Designing a minibinder against bacterial 6,7-dimethyl-8-ribityllumazine synthase

Target sequence: MRVIEGELDAKGLRFGVVVSRFNGFITEPLMVAAVDTLLRHGAASDDIVVVRVPGAWEIPQAAARLCERPDIDAVIALGCLMRGDTIHFDLIAGEVTKGLGALSRGRVPVAFGVLTTDGLEQSIHRAGAKHGNKGGEAAMAAIEQARVCAALRRGGEGAAATTTGGARPRGKRR

Starting binder sequence: HSDDVDEFFEFLPRFLRKSSRLRRLYEKKERALERWLKRGDPLTEGELEELEELEREFFKAFLKLWKEEREEDEEEEEDH

Computed backbone of the complex, before any changes:
């Protein structure tokens, strides 16, 4: 039996962090926790790009553009949608979730850090604690999934001849 | 009842104009964040404690103003 796990080691990985400006006093703590988590696990600050977008509606589009970049290893989506009187909540939350879910099945893992809450107090509680902060959790998932995806790609790129059969001399590999 | 993005943004700017304490907390929080982002290193334990305290105080002050506004609306309805 072979078990593949992703190490929580962000060294050498490049990240795109998409954060909405709408509800920024909630999404900024999410971004702080996410960025701190990446740095704490070895990411270089020059390998983290933060993209600010107007609101949650724009998150999937920006995430898609980041996923298209060959130099990005994972994307982290950060936002906050509060259930309230607006008729737009269910439509926006559904579209954001489906858009990010579709992207996450492509080449680049997309970590979901978009809060969908019943109101302001719940949003504050879920953004206000570093250890339980959804932004930090999304960053951890992004690191792990980037490593898992990379390991799966090596196994699929003819690695059976190079990973199980011993080392090949340099210069003789195709 | 209608509520949307514009109504929510109205609360924050209005509260920042209404309360000098909330405004000072907001500005301190934003400056601390900016200094940290420029440094490009993980938060130190002291920086984490400072940001968490500023966040907590900011949110507490914000919620107090928000709840007071709603209580004033309820009192007007009951006096009606």
């Amino acid at each position: 039996m072979r078990v593949i796990e992703g190490e929580l080691d962000a060294k050498g990985l490049r990240f795109g962090v998409v954060v909405s400006r709408f509800n920024g006093f909630i999404t900024e703590p999410l971004m702080v926790a996410a960025v701190d988590t990446l740095l704490r696990h070895g990411a270089a600050s020059d390998d983290i790009v933060v993209v600010r977008v107007p609101g949650a509606w724009e998150i999937p589009q920006a995430a898609a553009r980041l996923c298209e970049r060959p130099d990005i290893d994972a994307v982290i989506a950060l936002g906050c949608l509060m259930r309230g009187d607006t008729i737009h909540f269910d439509l926006i939350a559904g579209e954001v979730t489906k858009g990010l879910g579709a992207l996450s099945r492509g080449r680049v893992p997309v970590a979901f850090g978009v809060l969908t809450t019943d109101g302001l107090e719940q949003s504050i509680h879920r953004a206000g604690a570093k250890h339980g902060n959804k932004g930090g959790e999304a960053a951890m998932a992004a690191i792990e999934q980037a490593r898992v995806c990379a390991a799966l790609r090596r196994g699929g790129e003819g690695a059976a001849a190079t990973t199980t059969g011993g080392a090949r001399p340099r210069g003789k590999r195709r | 009842h209608s509520d949307d993005v514009d109504e929510f943004f109205e609360f924050l700017p209005r509260f920042l104009r209404k309360s000098s304490r909330l405004r000072r907390l907001y500005e301190k929080k934003e400056r601390a964040l900016e200094r940290w982002l420029k440094r490009g290193d993980p938060l130190t334990e002291g920086e984490l404690e400072e940001l968490e305290e500023l966040e907590r105080e900011f949110f507490k002050a914000f919620l107090k103003l928000w709840k007071e506004e709603r209580e004033e609306d309820e009192e007007e309805e009951e006096d009606h």

All structures and effects here are computed rather than measured, each outcome coming from a comparison of predicted interfaces.

1. The first candidate changes the binder's histidine 1 to phenylalanine, glutamate 30 to arginine and leucine 63 to glutamate. The result is a large predicted loss against the parent, the best design so far, and the binder cannot be placed reliably. In the parent, Leu63 on helix 4 lies against the target's Leu120, Glu121 and Ile124. Glutamate would put charge beside hydrophobic side chains and another acid, a plausible cause, though the mutations cannot be separated.

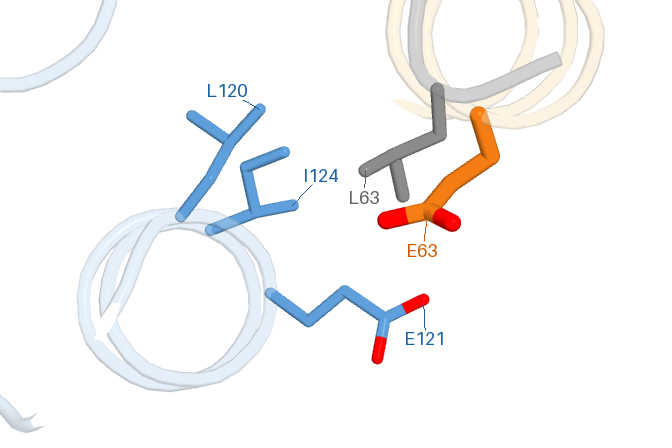
Leucine 63 to glutamate, overlaid on the parent's pose near the target's Leu120, Glu121 and Ile124, with the old side chain gray, the new one orange and target residues blue. The close-ups each come from a single predicted structure, whose polar contacts are dashed; the text follows the consensus of the predictions, so the two can differ.

2. Helix 4 takes phenylalanine 58 to tyrosine, leucine 63 to methionine and lysine 67 to leucine. The modelled interface deteriorates sharply, leaving no dependable pose. The parent's Phe58 rests on the target's Phe25, and its Lys67 forms a salt bridge with the target's Glu121. Adding a hydroxyl, making position 63 more flexible and removing the charge pair could each contribute.

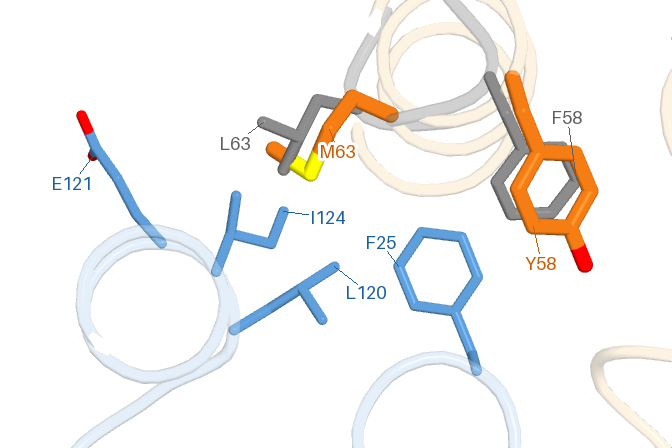
Leucine 63 to methionine and phenylalanine 58 to tyrosine, with the target's Phe25, Leu120, Glu121 and Ile124.

3. With aspartate 3 to tyrosine, proline 42 to threonine and leucine 48 to glutamate, the candidate scores far below the parent. Its placement is uncertain, so only the old contacts guide us. The binder's Pro42, in the loop between helices 3 and 4, sits against the target's Leu39 and Arg40, while its Leu48 touches the target's Lys130. Proline restricts the backbone, so replacing it may loosen this loop.

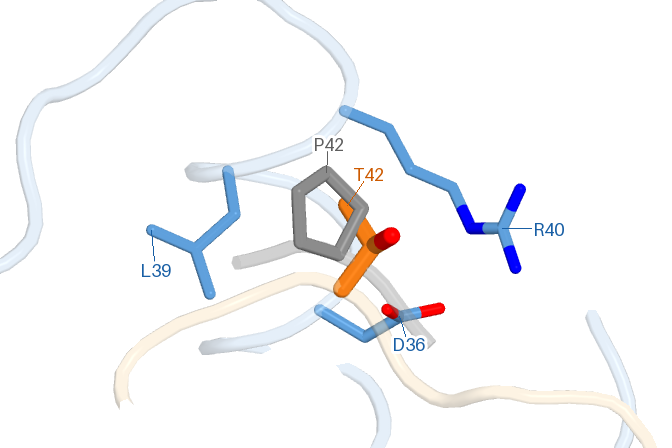
Proline 42 to threonine, with the target's Asp36, Leu39 and Arg40.

4. Next come tryptophan 36 to tyrosine, proline 42 to leucine and leucine 48 to valine. The calculation strongly disfavors them and settles on no trustworthy pose. The parent's Trp36, on helix 3, covers Val32, Val35 and Asp36 of a target helix. Tyrosine's hydroxyl may suit the valines poorly, but the loop proline is gone too.

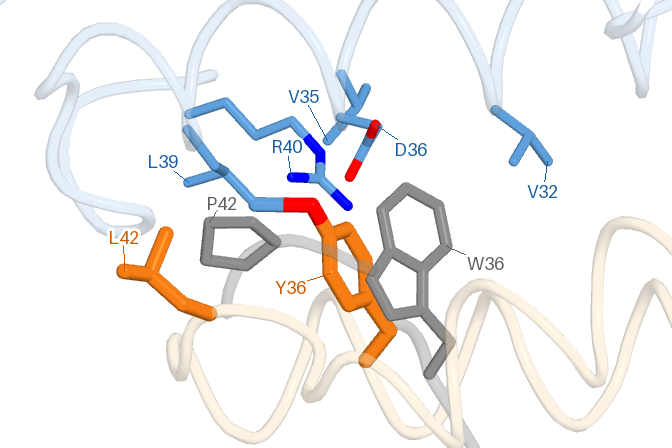
Tryptophan 36 to tyrosine and proline 42 to leucine, with the target's Val32, Val35, Asp36, Leu39 and Arg40.

5. Histidine 1 to asparagine and tryptophan 36 to valine give a predicted loss. The binder's first residue only grazed the target, so position 36 is the likelier cause. Valine there makes no lasting contact, probably because it is too short. The binder's Leu37 picks up the target's Val35, while its Glu55 leaves the target's Pro29.

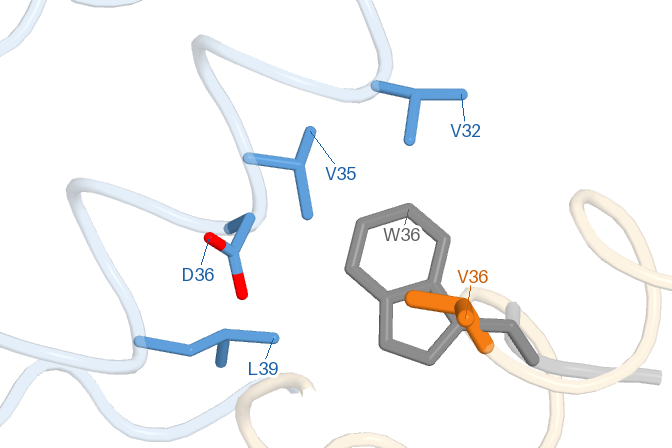
Tryptophan 36 to valine, with the target's Val32, Val35, Asp36 and Leu39.

6. This candidate combines phenylalanine 9 to glutamate, aspartate 41 to glutamate and tryptophan 66 to tyrosine. The modelled interface improves, and all three pass into the new parent. On binder helix 2, position 9 gives up the target's Phe22, and the neighboring Phe8 loses the target's Phe25. The binder's loop residue 41 still just brushes the target's Leu39, and its Tyr66 meets the target's Leu120 as tryptophan did. These contacts do not explain the gain.

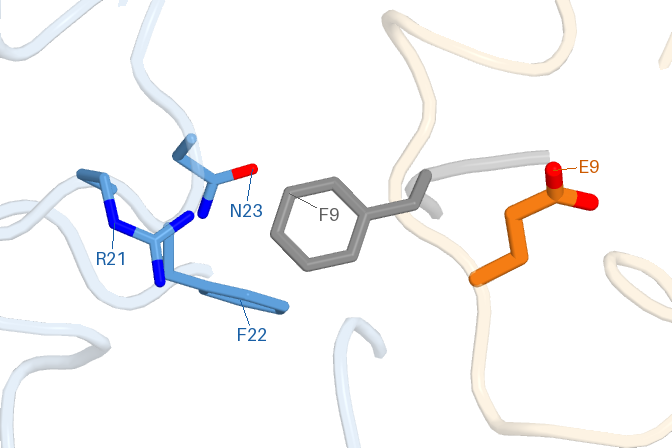
Phenylalanine 9 to glutamate, with the target's Arg21, Phe22 and Asn23.

7. Glutamate 10 to aspartate, leucine 43 to isoleucine and phenylalanine 62 to tryptophan are predicted to be very harmful together. The binder's Ile43 keeps the loop's backbone hydrogen bonds to the target's Asp36 and Arg40, but its Asp10 loses the target's Phe22. On helix 4, Trp62 fails to hold the target's Phe25 and Leu120. The binder shifts, with Phe59 leaving the target's Ile26 and both Leu63 and Tyr66 leaving the target's Leu120. The larger ring may not fit this hydrophobic patch.

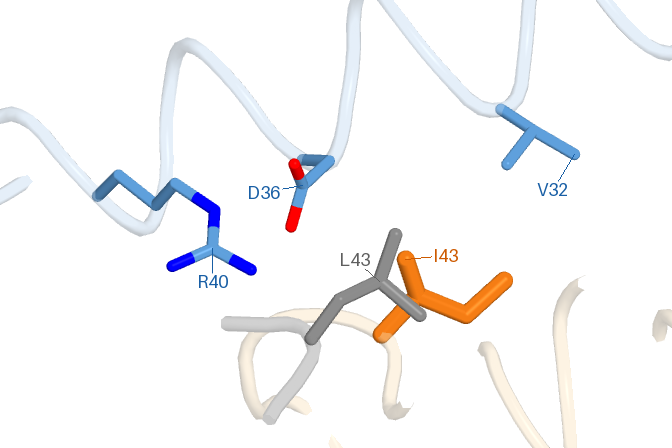
Leucine 43 to isoleucine, with the target's Val32, Asp36 and Arg40.

8. Leucine 51 to methionine, phenylalanine 58 to tryptophan and leucine 63 to glutamate, all on helix 4, bring a large predicted loss. No reliable pose emerges. The parent's Leu51 hardly reaches the target's Val32, so suspicion falls on the bulkier ring beside the target's Phe25 and the charge beside its Leu120 and Ile124.

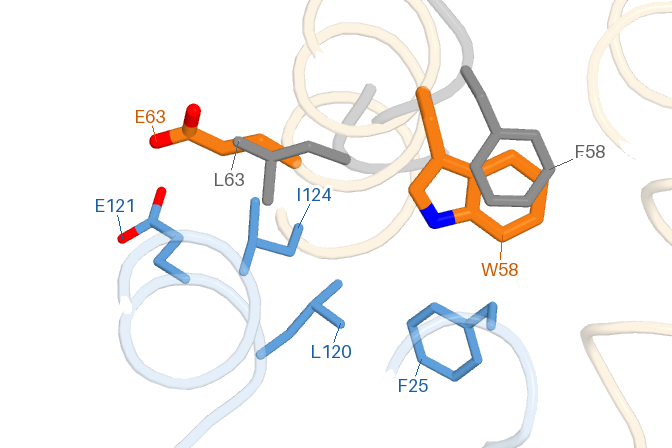
Leucine 63 to glutamate and phenylalanine 58 to tryptophan, overlaid on the parent's pose, with the target's Phe25, Leu120, Glu121 and Ile124.

9. The mutations are glutamate 10 to leucine, tryptophan 36 to tyrosine and glutamate 55 to phenylalanine, and the candidate scores far below the parent. The binder's Phe55 still touches the target's Pro29, but its Leu10 and Tyr36 find no stable partner. In the altered pose, the amino-terminal region gains contacts with the target's Phe22, Asn23 and Phe25, while helix 4 loses some with the target's Ile26 and Leu120. That appears to be a poor exchange.

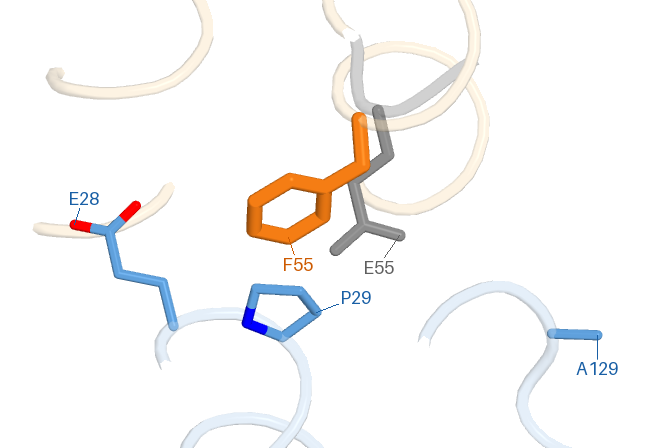
Glutamate 55 to phenylalanine, with the target's Glu28, Pro29 and Ala129.

10. Tryptophan 36 to phenylalanine, with leucine 48 to lysine, yields a predicted gain, and both join the parent. The pose adjusts, and the binder's Phe36 retains the target's Val32, Val35 and Asp36 while also reaching its Leu39. The binder's Lys48 replaces a residue that was no longer in steady contact and sits near the target's Arg40, a like charge. The ring is thus the likelier source of the gain, though it is not tested alone. It is longer than valine and lacks tyrosine's hydroxyl, which may suit this largely nonpolar surface.

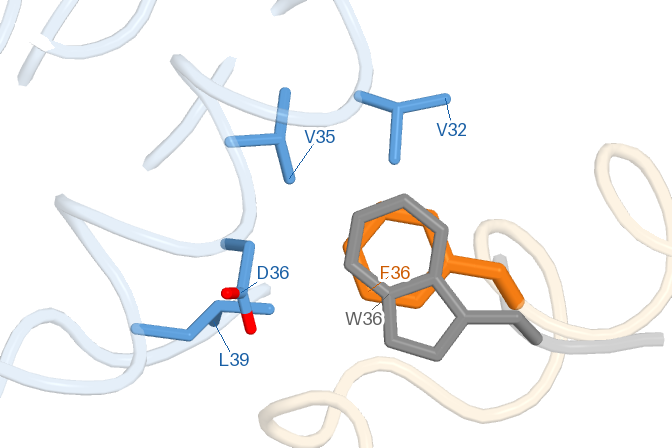
Tryptophan 36 to phenylalanine, with the target's Val32, Val35, Asp36 and Leu39.

11. Aspartate 6 to serine and glutamate 34 to arginine are disfavored by the calculation. Neither original residue holds the target. Ser6, on binder helix 1, now touches the target's Phe22 and hydrogen-bonds to its Asn23, while the binder's Arg34 stays clear. The contacts leave this loss unexplained.

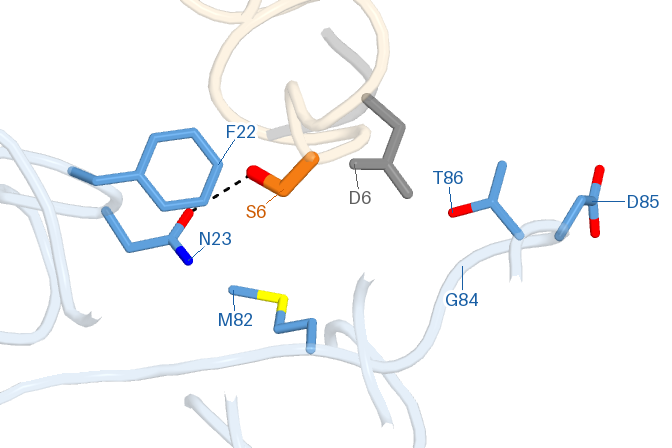
Aspartate 6 to serine, with the target's Phe22, Asn23, Met82, Gly84, Asp85 and Thr86.

12. After valine 5 to leucine, leucine 25 to alanine and glutamate 55 to glutamine, the modelled interface deteriorates greatly. The binder moves: its Leu5 and Glu9 reach the target's Phe22, its Phe8 gains the target's Met82 and Leu120, and its Leu33 loses the target's Met31. Its Gln55 stays on the target's Pro29. Position 25, on helix 3, has no steady target contact before or after, so any harm there would be indirect, perhaps through the binder's own packing.

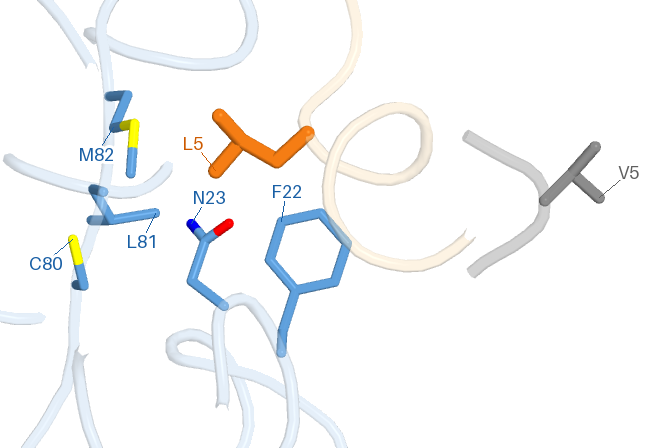
Valine 5 to leucine, with the parent overlaid on the new pose and the target's Phe22, Asn23, Cys80, Leu81 and Met82.

13. Phenylalanine 8 to glutamine and leucine 33 to serine are predicted to be harmless, but bring no gain and are not kept. Binder position 8 lets go of the target's Phe22, and position 33 trades the target's Glu28 and Met31 for a glancing touch on its Val32. As the pose shifts, the binder's Tyr26 finds the target's Phe25 and its Glu30 moves away from the target's Glu28. These changes may offset the lost packing.

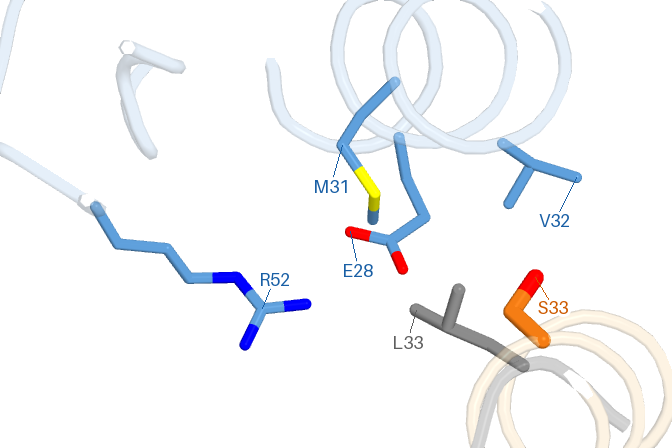
Leucine 33 to serine, with the target's Glu28, Met31, Val32 and Arg52.

14. Glutamate 7 to arginine, glutamate 30 to lysine and leucine 43 to valine score level with the parent, which stays. The binder's Lys30 removes the like-charge pairing with the target's Glu28 but forms no salt bridge, and its Arg7 only skims the target. Its Val43 preserves the loop's hydrogen bonds and packing on the target's Asp36. The binder shifts, gaining contacts through Asp4 and losing some through Leu33, Glu55 and Phe59, perhaps in balance.

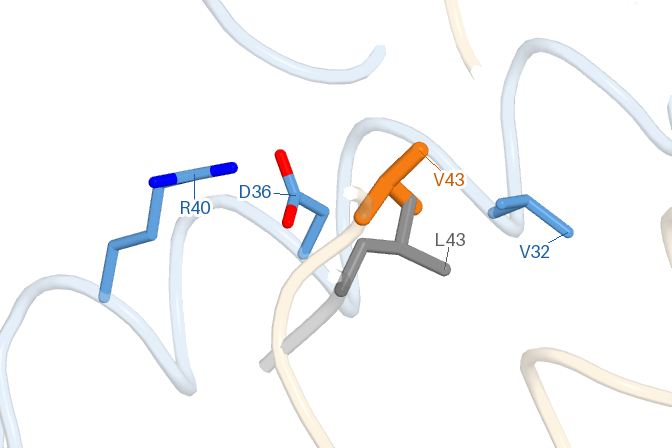
Leucine 43 to valine, with the target's Val32, Asp36 and Arg40.

15. Aspartate 3 to glycine and proline 42 to alanine produce a predicted loss. Binder position 3 forfeits its hydrogen bond to the target's Thr86. The binder's Ala42 still meets the target's Leu39 and Arg40, and its Glu45 gains a salt bridge to that arginine, while its Leu33 leaves the target's Met31. Both mutations allow more backbone motion, which may add to the cost of the missing hydrogen bond.

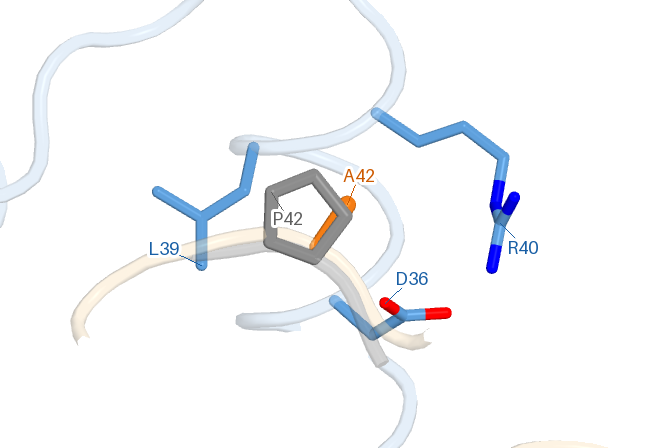
Proline 42 to alanine, with the target's Asp36, Leu39 and Arg40.

16. Aspartate 6 to asparagine, glutamate 7 to aspartate and phenylalanine 8 to alanine leave the prediction essentially unchanged, so the parent stands. The binder's Asn6, Ala8 and Glu9 form backbone hydrogen bonds to the target's Asn23. Its Asp7 now touches the target's Phe22, while Ala8 moves to the target's Phe25 and Leu120. This segment seems able to rearrange without net benefit.

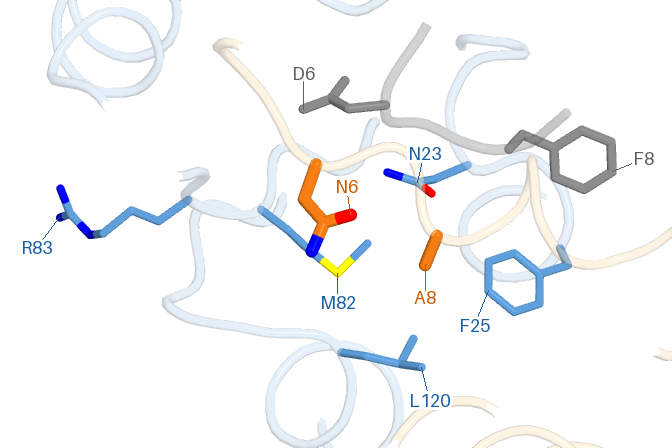
Phenylalanine 8 to alanine and aspartate 6 to asparagine, with the parent overlaid on the new pose and the target's Asn23, Phe25, Met82, Arg83 and Leu120.

17. With serine 2 to histidine, phenylalanine 8 to valine and leucine 43 to asparagine, the candidate scores below the parent. The pose shifts, and the binder's Val8 exchanges the target's Phe22 for its Phe25, Met82 and Leu120, while binder position 2 remains unengaged. The binder's Asn43 keeps the backbone hydrogen bonds but no longer packs against the target's Asp36. Since position 8 tolerates other replacements, that lost packing is the likelier cause.

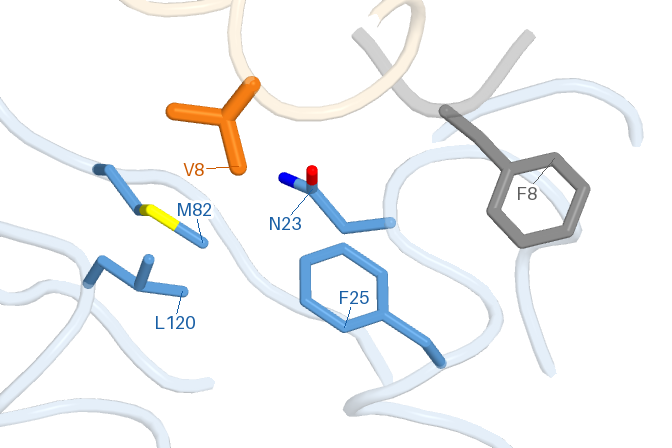
Phenylalanine 8 to valine, with the parent overlaid on the new pose and the target's Asn23, Phe25, Met82 and Leu120.

The best design is candidate 10, which scores far above the start and has a confidently predicted interface. It carries phenylalanine 9 to glutamate, tryptophan 36 to phenylalanine, aspartate 41 to glutamate, leucine 48 to lysine and tryptophan 66 to tyrosine.

Final binder sequence: HSDDVDEFEEFLPRFLRKSSRLRRLYEKKERALERFLKRGEPLTEGEKEELEELEREFFKAFLKLYKEEREEDEEEEEDH

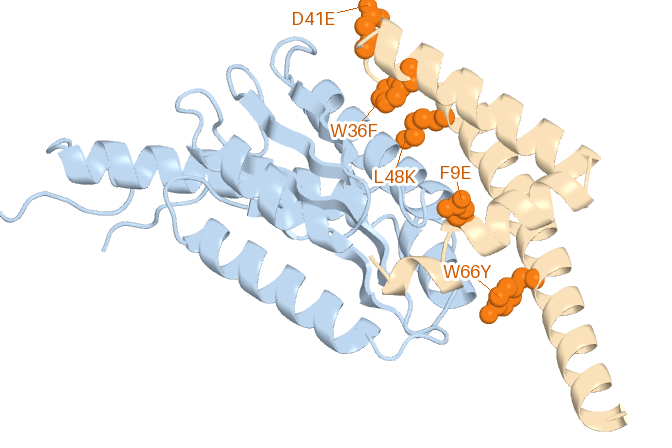
The final complex, with the target pale blue, the binder pale orange and side chains that differ from the start as orange spheres.

The predictions favor a binder that covers two largely hydrophobic areas of this target. The target's Phe25, Ile26, Leu120 and Ile124 take the binder's Phe58, Phe59, Phe62, Leu63 and Tyr66. The target's Val32, Val35 and Leu39 take an aromatic ring at binder position 36, with phenylalanine the best tried. Beside it, the calculation favors proline at binder position 42 and a nonpolar residue at 43, whose backbone bonds to the target's Asp36 and Arg40. The binder's Glu55, against the target's Pro29, and Asp3, bonded to the target's Thr86, also appear worth keeping, whereas its Phe8 and Leu33 seem replaceable.

Because mutations always come in groups, the cautions are inferences. The predictions weigh against charge at binder position 63, larger rings at 58 or 62, valine or tyrosine at 36, and loss of the loop proline. They show no reward for adding contacts around the target's Phe22 and Asn23, least of all when helix 4 loses its hold in exchange.